Designing an antibody Fv against a putative signal transducing protein from Gillisia

The surface covered by this Fv was mostly the C-terminal helix of the target, a putative signal transducing protein from Gillisia, along with the tail after it and a neighbouring N-terminal strand. Every structure and binding outcome below was computed, and nothing was measured.

Target sequence: MNFITVFSTPNSFQIAIIRNLFDMEGIAYRIFDDVMNSAAGIAGLGNHGVRVQVSEDDYIKARYIIDKAEF

Starting Fv: VH: QVQLQQSGAEVKKPGESLKISCKGSGYSFTDFFLGWVRQMPGKGLEWMGIINAKESYIRYSPSFQGQVTISADKSISTAYMQWSSLKASDTAMYYCAREGPGDGRRGIQVPILVFEIWGQGTMVTVSS VL: DIQMTQSPSTLSASVGDRVTITCRASQSISSFLAWYQQKPGKAPKLLIYQASTLQSGVPSRFSGSESGTEFTLTISSLQPDDFATYYCQQYDNLLLTFGQGTKLEIK

Modelled complex:
């Protein structure tokens, strides 16, 4: 199952809202925190915030849910 | 202001290779999917595939998987379609098209995968 | 993948008529359905997305509706400019498909 980024933000409130909406719709998702690289501390590599990924099959529905979300 | 400019018409022989282009301007090229659509003479629209240059993500229609190569060069805001060996049945109009921006509600706008902006098309003729 | 079947293949009508074009999906696609208009020698033009939302600049005589897996494009009062071929397109997932088209001819 291929996953693709549907949303990226540094805002933890937006992430929490999206997780809740996806949980309610039964959409499987993955969360990647690009801001902090492991104990290595590589500066500048995590400048995109938190990425939310969904399966290819859920991508369109996920984009629609995000587009209609109240932030 | 948003435009998709496609490369010029092509007349080719079977077995030749071809690469046609679609250059986007007036928008952030990497923020939108760009799709390719074939229309054979007198026939309907056929979706061939989509590309998102930001994610380096490409999805092909099953009918075109392995038949063409879709690619992009984000440094010049250009997408490509390539054939390694053309057939007479590749004779068609080829459109590129960009997805729409979505209608966004209260602070977030996410594109919708409908084709809002279309290139002018590239006519490809393959004959002996 | 999701098959989209349009009917009729060709439709003849007079200026002022109310016309309908139907598109049926082979499975549920929610409301993820668009309609396009294409005139000879021109690129397609988006008319409707999300089954019923009119694209900016499209005349209000165009409307879309859905019932289950059946989607309908309606032109409430046909104008000479509406002579064209119409296509539906589903976008329920990243494997997009078009209907085969409906040619609308004006008497």

HC and LC mark the antibody's heavy and light chains, numbered sequentially rather than by an antibody scheme. In the starting model, CDR-H3 ran along the helix to the tail, CDR-H2 met target I4, T5 and E56, and the LC covered the area around target I60 and Y64. Each variant was made from the current lead and compared with it, beginning with this Fv.

1. LC Y91→W seemingly lowered the predicted affinity. This CDR-L3 tyrosine had rested against target I60, whereas the tryptophan variant could not be placed reliably on the target. The larger ring may have been too bulky beside the helix, and the tyrosine stayed.

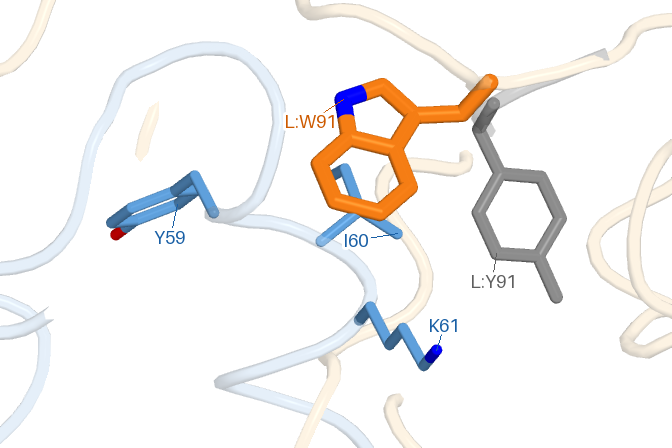
LC Y91→W overlaid on the earlier pose, with the old side chain in gray, the new one in orange and target Y59, I60 and K61 in blue. Each close-up shows one of several predicted models, with close polar atoms joined by dashes; the description keeps to bonds found in a majority of the models.

2. HC G104→Y probably left the Fv binding less tightly, going by the prediction, and was dropped. The CDR-H3 glycine had made no consistent target contact, and the variant had no dependable binding mode, so contacts did not explain the loss. Glycine may have allowed a turn that tyrosine disfavored.

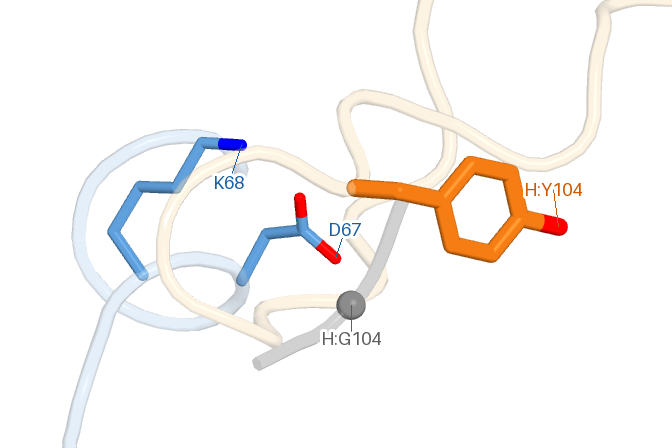
HC G104→Y overlaid on the earlier pose, near target D67 and K68.

3. With LC L94→W, the Fv was expected to bind worse. The CDR-L3 leucine had lain against target E56 and Y59 at the start of the helix, and with tryptophan the complex became uncertain. A rigid indole plausibly fitted there less well than leucine, which was retained.

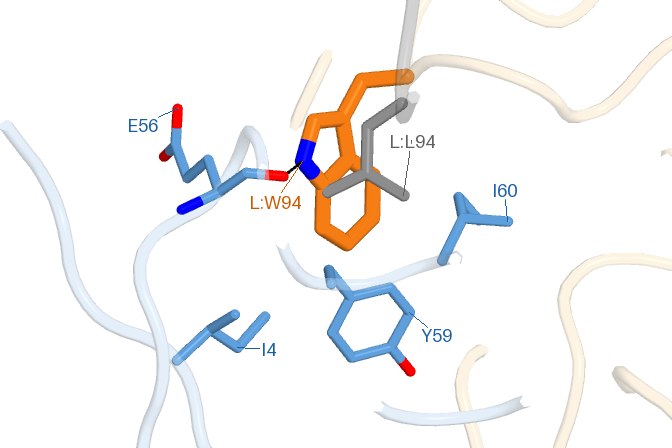
LC L94→W with target I4, E56, Y59 and I60.

4. The HC R106→G variant appeared to have higher predicted affinity and became the current lead. The CDR-H3 arginine had leaned on target E70 and formed a salt bridge with it, while glycine instead made backbone-to-backbone hydrogen bonds with target A69 and F71. HC D103 also gained a backbone hydrogen bond to target D67, and HC I108 reached target Q14. Removing the side chain likely let the loop settle against the tail, which outweighed the lost charge pair.

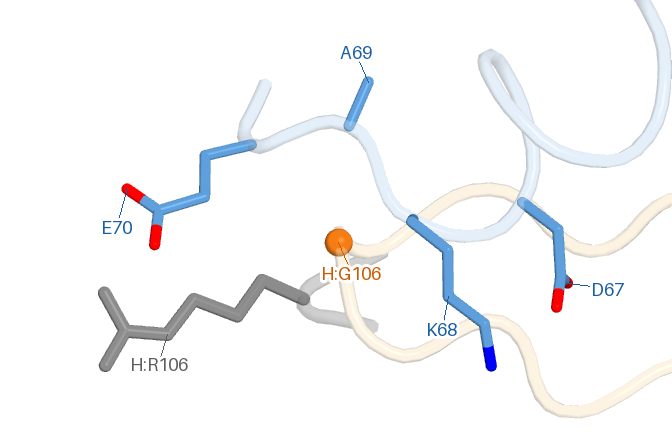
HC R106→G with target D67, K68, A69 and E70.

5. LC F32→L most likely left the Fv binding far less tightly, as modelled, and was discarded. The CDR-L1 phenylalanine had covered target I60 and Y64, one helical turn apart, and the variant gave no trustworthy complex. Leucine is also hydrophobic, so the breadth and flat face of the ring were probably what mattered.

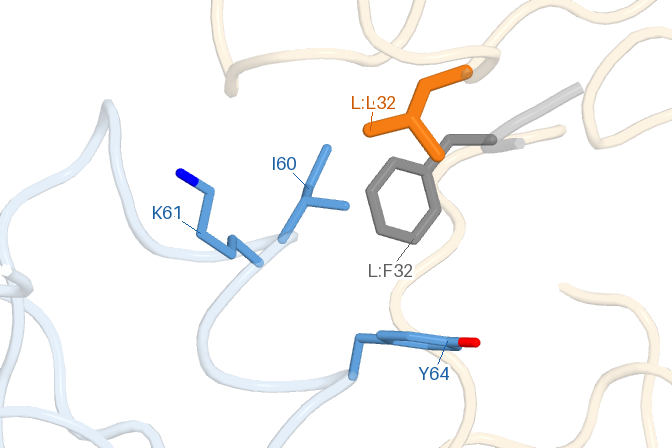
LC F32→L with target I60, K61 and Y64.

6. With HC G106→I/LC L94→Y, the Fv was predicted to bind much worse, and neither edit was kept. The glycine had bonded to the backbone of target A69 and F71, and the leucine had touched target E56 and Y59. No reliable arrangement replaced these contacts. Branched isoleucine may have hindered the approach to the tail, and tyrosine may have crowded the helix, but their effects could not be separated.

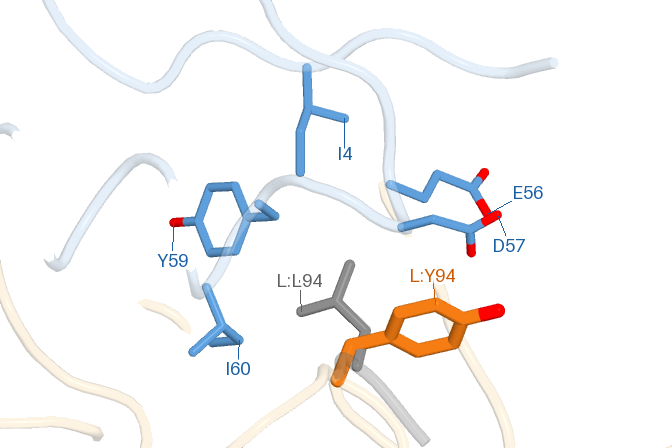
LC L94→Y with target I4, E56, D57, Y59 and I60.

7. The computed affinity of the HC I108→G variant seemed far below that of the current lead. This CDR-H3 isoleucine had nestled among target F7, Q14 and F71, and without it the Fv had no well-defined position. Glycine presumably removed a hydrophobic anchor against the two phenylalanines, so isoleucine stayed.

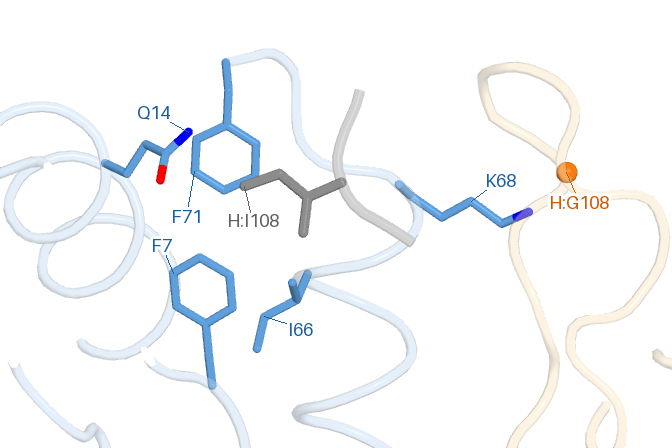
HC I108→G overlaid on the earlier pose, with target F7, Q14, I66 and F71.

8. HC E99→D probably loosened predicted binding a great deal and was rejected. The glutamate at the base of CDR-H3 had formed a salt bridge with target R63. Aspartate kept the charge, yet the complex could not be modelled with confidence. Being one methylene shorter, it may have failed to reach the arginine.

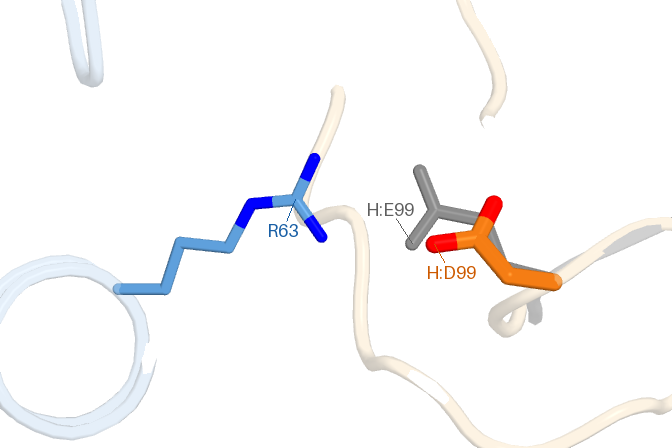
HC E99→D overlaid on the earlier pose, with target R63.

9. Once HC P111→G was made, the Fv was expected to bind better, and the edit joined the current lead. Glycine preserved this CDR-H3 position's backbone hydrogen bond to target R63 but gave up proline's packing against that residue. The bond between HC G106 and target F71 also disappeared. Contacts alone therefore did not explain the gain, though removing the proline ring may have relaxed the loop.

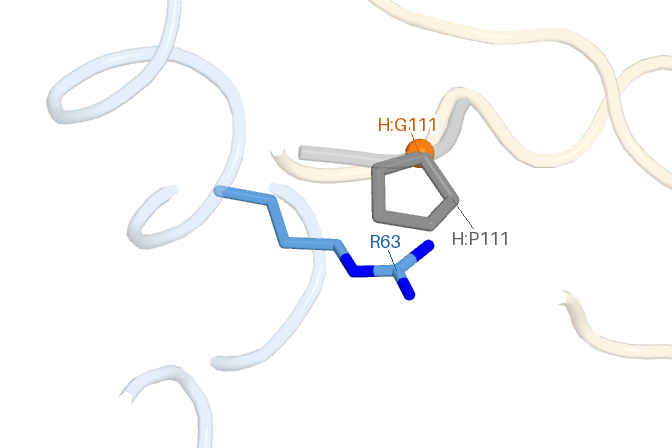
HC P111→G with target R63.

10. HC D103→Y/V110→K apparently cut the predicted affinity sharply, so the current lead stood. In CDR-H3, the aspartate had made a salt bridge with target K68 and a backbone hydrogen bond to target D67, despite the latter's like charge. The valine had sat against target R63, I66 and D67. The variant's placement was unreliable. Lysine may have been poorly suited to a packed site beside an arginine, but losing the aspartate could also have contributed.

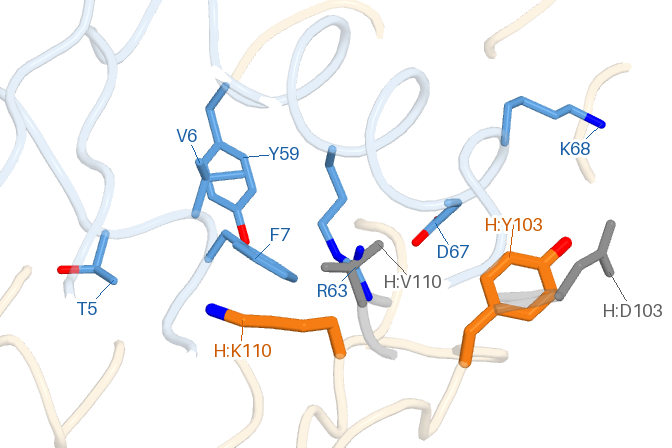
HC D103→Y/V110→K with target residues including F7, Y59, R63, D67 and K68.

11. HC F33→L/R105→K probably left the modelled Fv bound less tightly and was not carried forward. The CDR-H1 phenylalanine had pressed against target Y59 and R63, which leucine only grazed. In CDR-H3, lysine kept arginine's backbone bond with target D67 and its packing against target K68, and no longer had a close like-charge contact with the latter, but it lost the salt bridge to target E70. Either the thinner packing or the missing bridge could have been responsible.

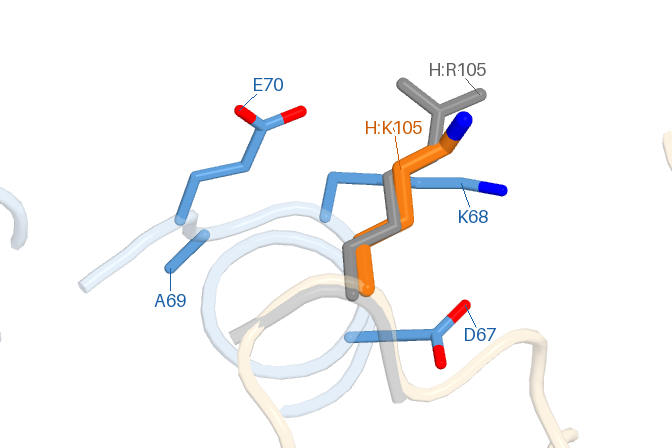
HC R105→K with target D67, K68, A69 and E70.

12. With HC G111→E, binding was predicted to be much worse, and glycine remained. Its contact had been a backbone hydrogen bond to target R63, and the glutamate variant yielded no convincing complex despite that nearby positive charge. Since glycine had also beaten proline, the position seemed to favor minimal bulk or an unusually free backbone.

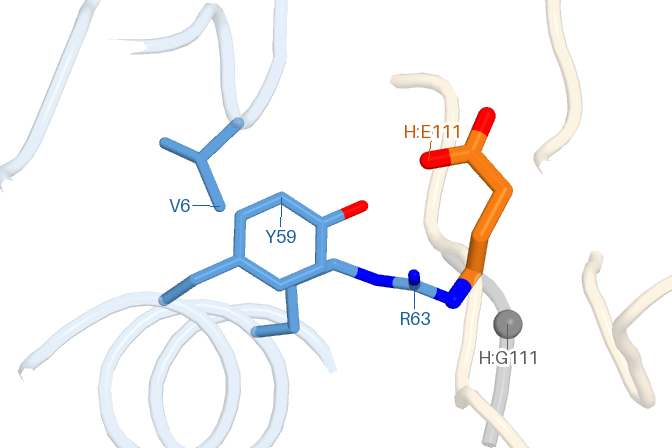
HC G111→E with target V6, Y59 and R63.

13. The HC F33→W variant seemingly had much lower computed affinity and was set aside. Tryptophan still lay against target Y59, added a hydrogen bond to it and reached target I4, while HC L113 also picked up target Y59. However, the ring's contact with target R63 vanished, as did the contacts of HC D103 with target D67 and K68. The bigger ring may have shifted CDR-H3 on the helix, costing more than it gained locally.

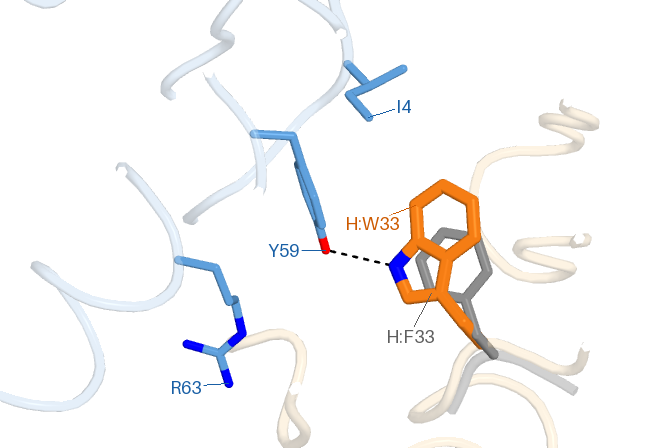
HC F33→W with target I4, Y59 and R63.

14. LC D92→Y likely left the Fv binding far less tightly, according to the prediction, and was not kept. The CDR-L3 aspartate had only brushed target I60, and the variant's binding mode was unresolved. So faint a contact did not account for the loss, and the aspartate may instead have supported the loop's shape.

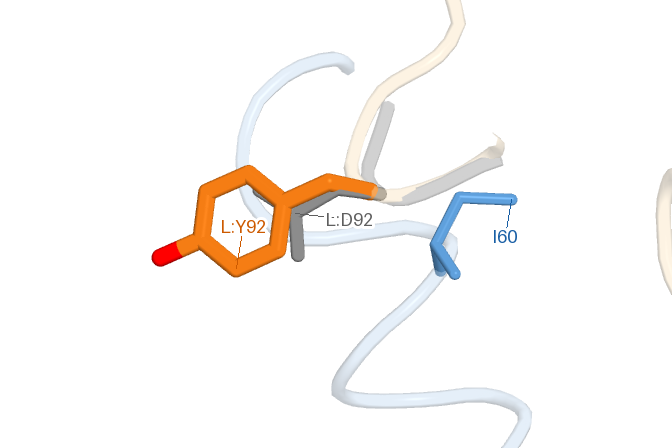
LC D92→Y with target I60.

15. With HC P101→L/L113→M, the Fv was expected to bind better, and both CDR-H3 edits were kept. Neither proline nor leucine at HC 101 touched the target consistently, and methionine covered target I60 as leucine had. HC G106 regained its backbone bond with target F71, and LC L94 reached target I60. Meanwhile, HC F33 lost its packing against target R63, HC D103 its salt bridge with target K68, and HC R105 its backbone bond with target D67. This suggested a resettling of the loop, for which neither edit could be credited alone.

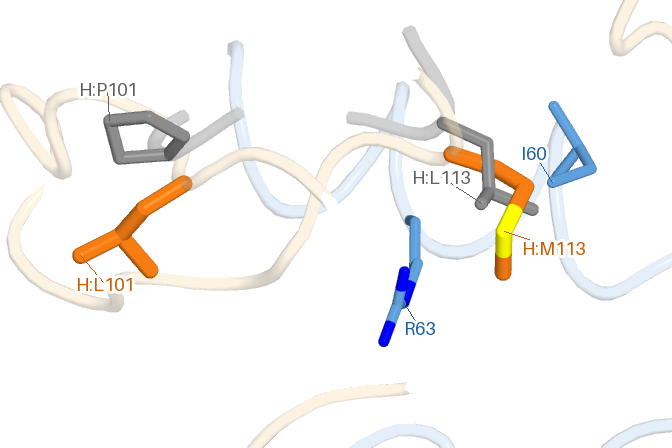
HC P101→L/L113→M with target I60 and R63.

The best design overall was variant 15, which carried HC P101→L/R106→G/P111→G/L113→M and an unchanged LC. It was predicted to bind far better than the starting Fv, and its interface was modelled with confidence.

Final Fv: VH: QVQLQQSGAEVKKPGESLKISCKGSGYSFTDFFLGWVRQMPGKGLEWMGIINAKESYIRYSPSFQGQVTISADKSISTAYMQWSSLKASDTAMYYCAREGLGDGRGGIQVGIMVFEIWGQGTMVTVSS VL: DIQMTQSPSTLSASVGDRVTITCRASQSISSFLAWYQQKPGKAPKLLIYQASTLQSGVPSRFSGSESGTEFTLTISSLQPDDFATYYCQQYDNLLLTFGQGTKLEIK

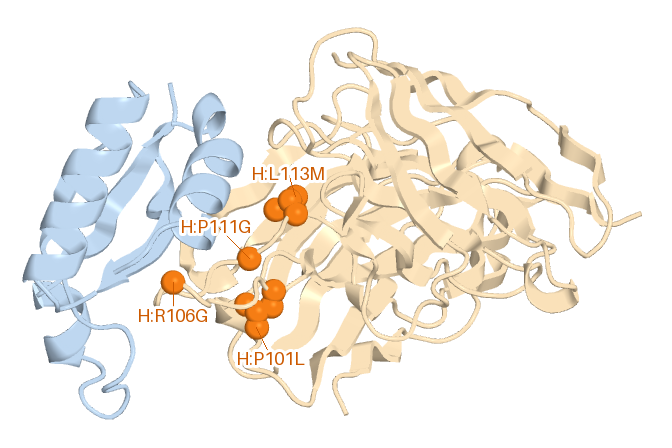
The whole final complex, with the target in pale blue, the Fv in pale orange and the side chains that differ from the start as orange spheres.

For this target, the predictions favored closely sized hydrophobic side chains: HC I108 against target F7, Q14, I66 and F71, the ring of LC F32 across target I60 and Y64, and HC F33 on target Y59. LC L94 and HC M113 added aliphatic packing around target I60, as did HC V110 near target I66.

Among polar contacts, they favored the full reach of glutamate at HC 99 toward target R63. In CDR-H2, HC E55 bonded to target T5, and HC Y57 and R59 engaged target E56, though no edit tested them. Glycine was preferred at HC 106 and 111, where the backbone made the hydrogen bonds, and it also beat tyrosine at HC 104.

The predictions argued against larger aromatics at LC 91, 92 and 94 or HC 33, and against trimming HC I108, HC E99 or LC F32. Every predicted gain came from editing CDR-H3 while leaving those anchors in place.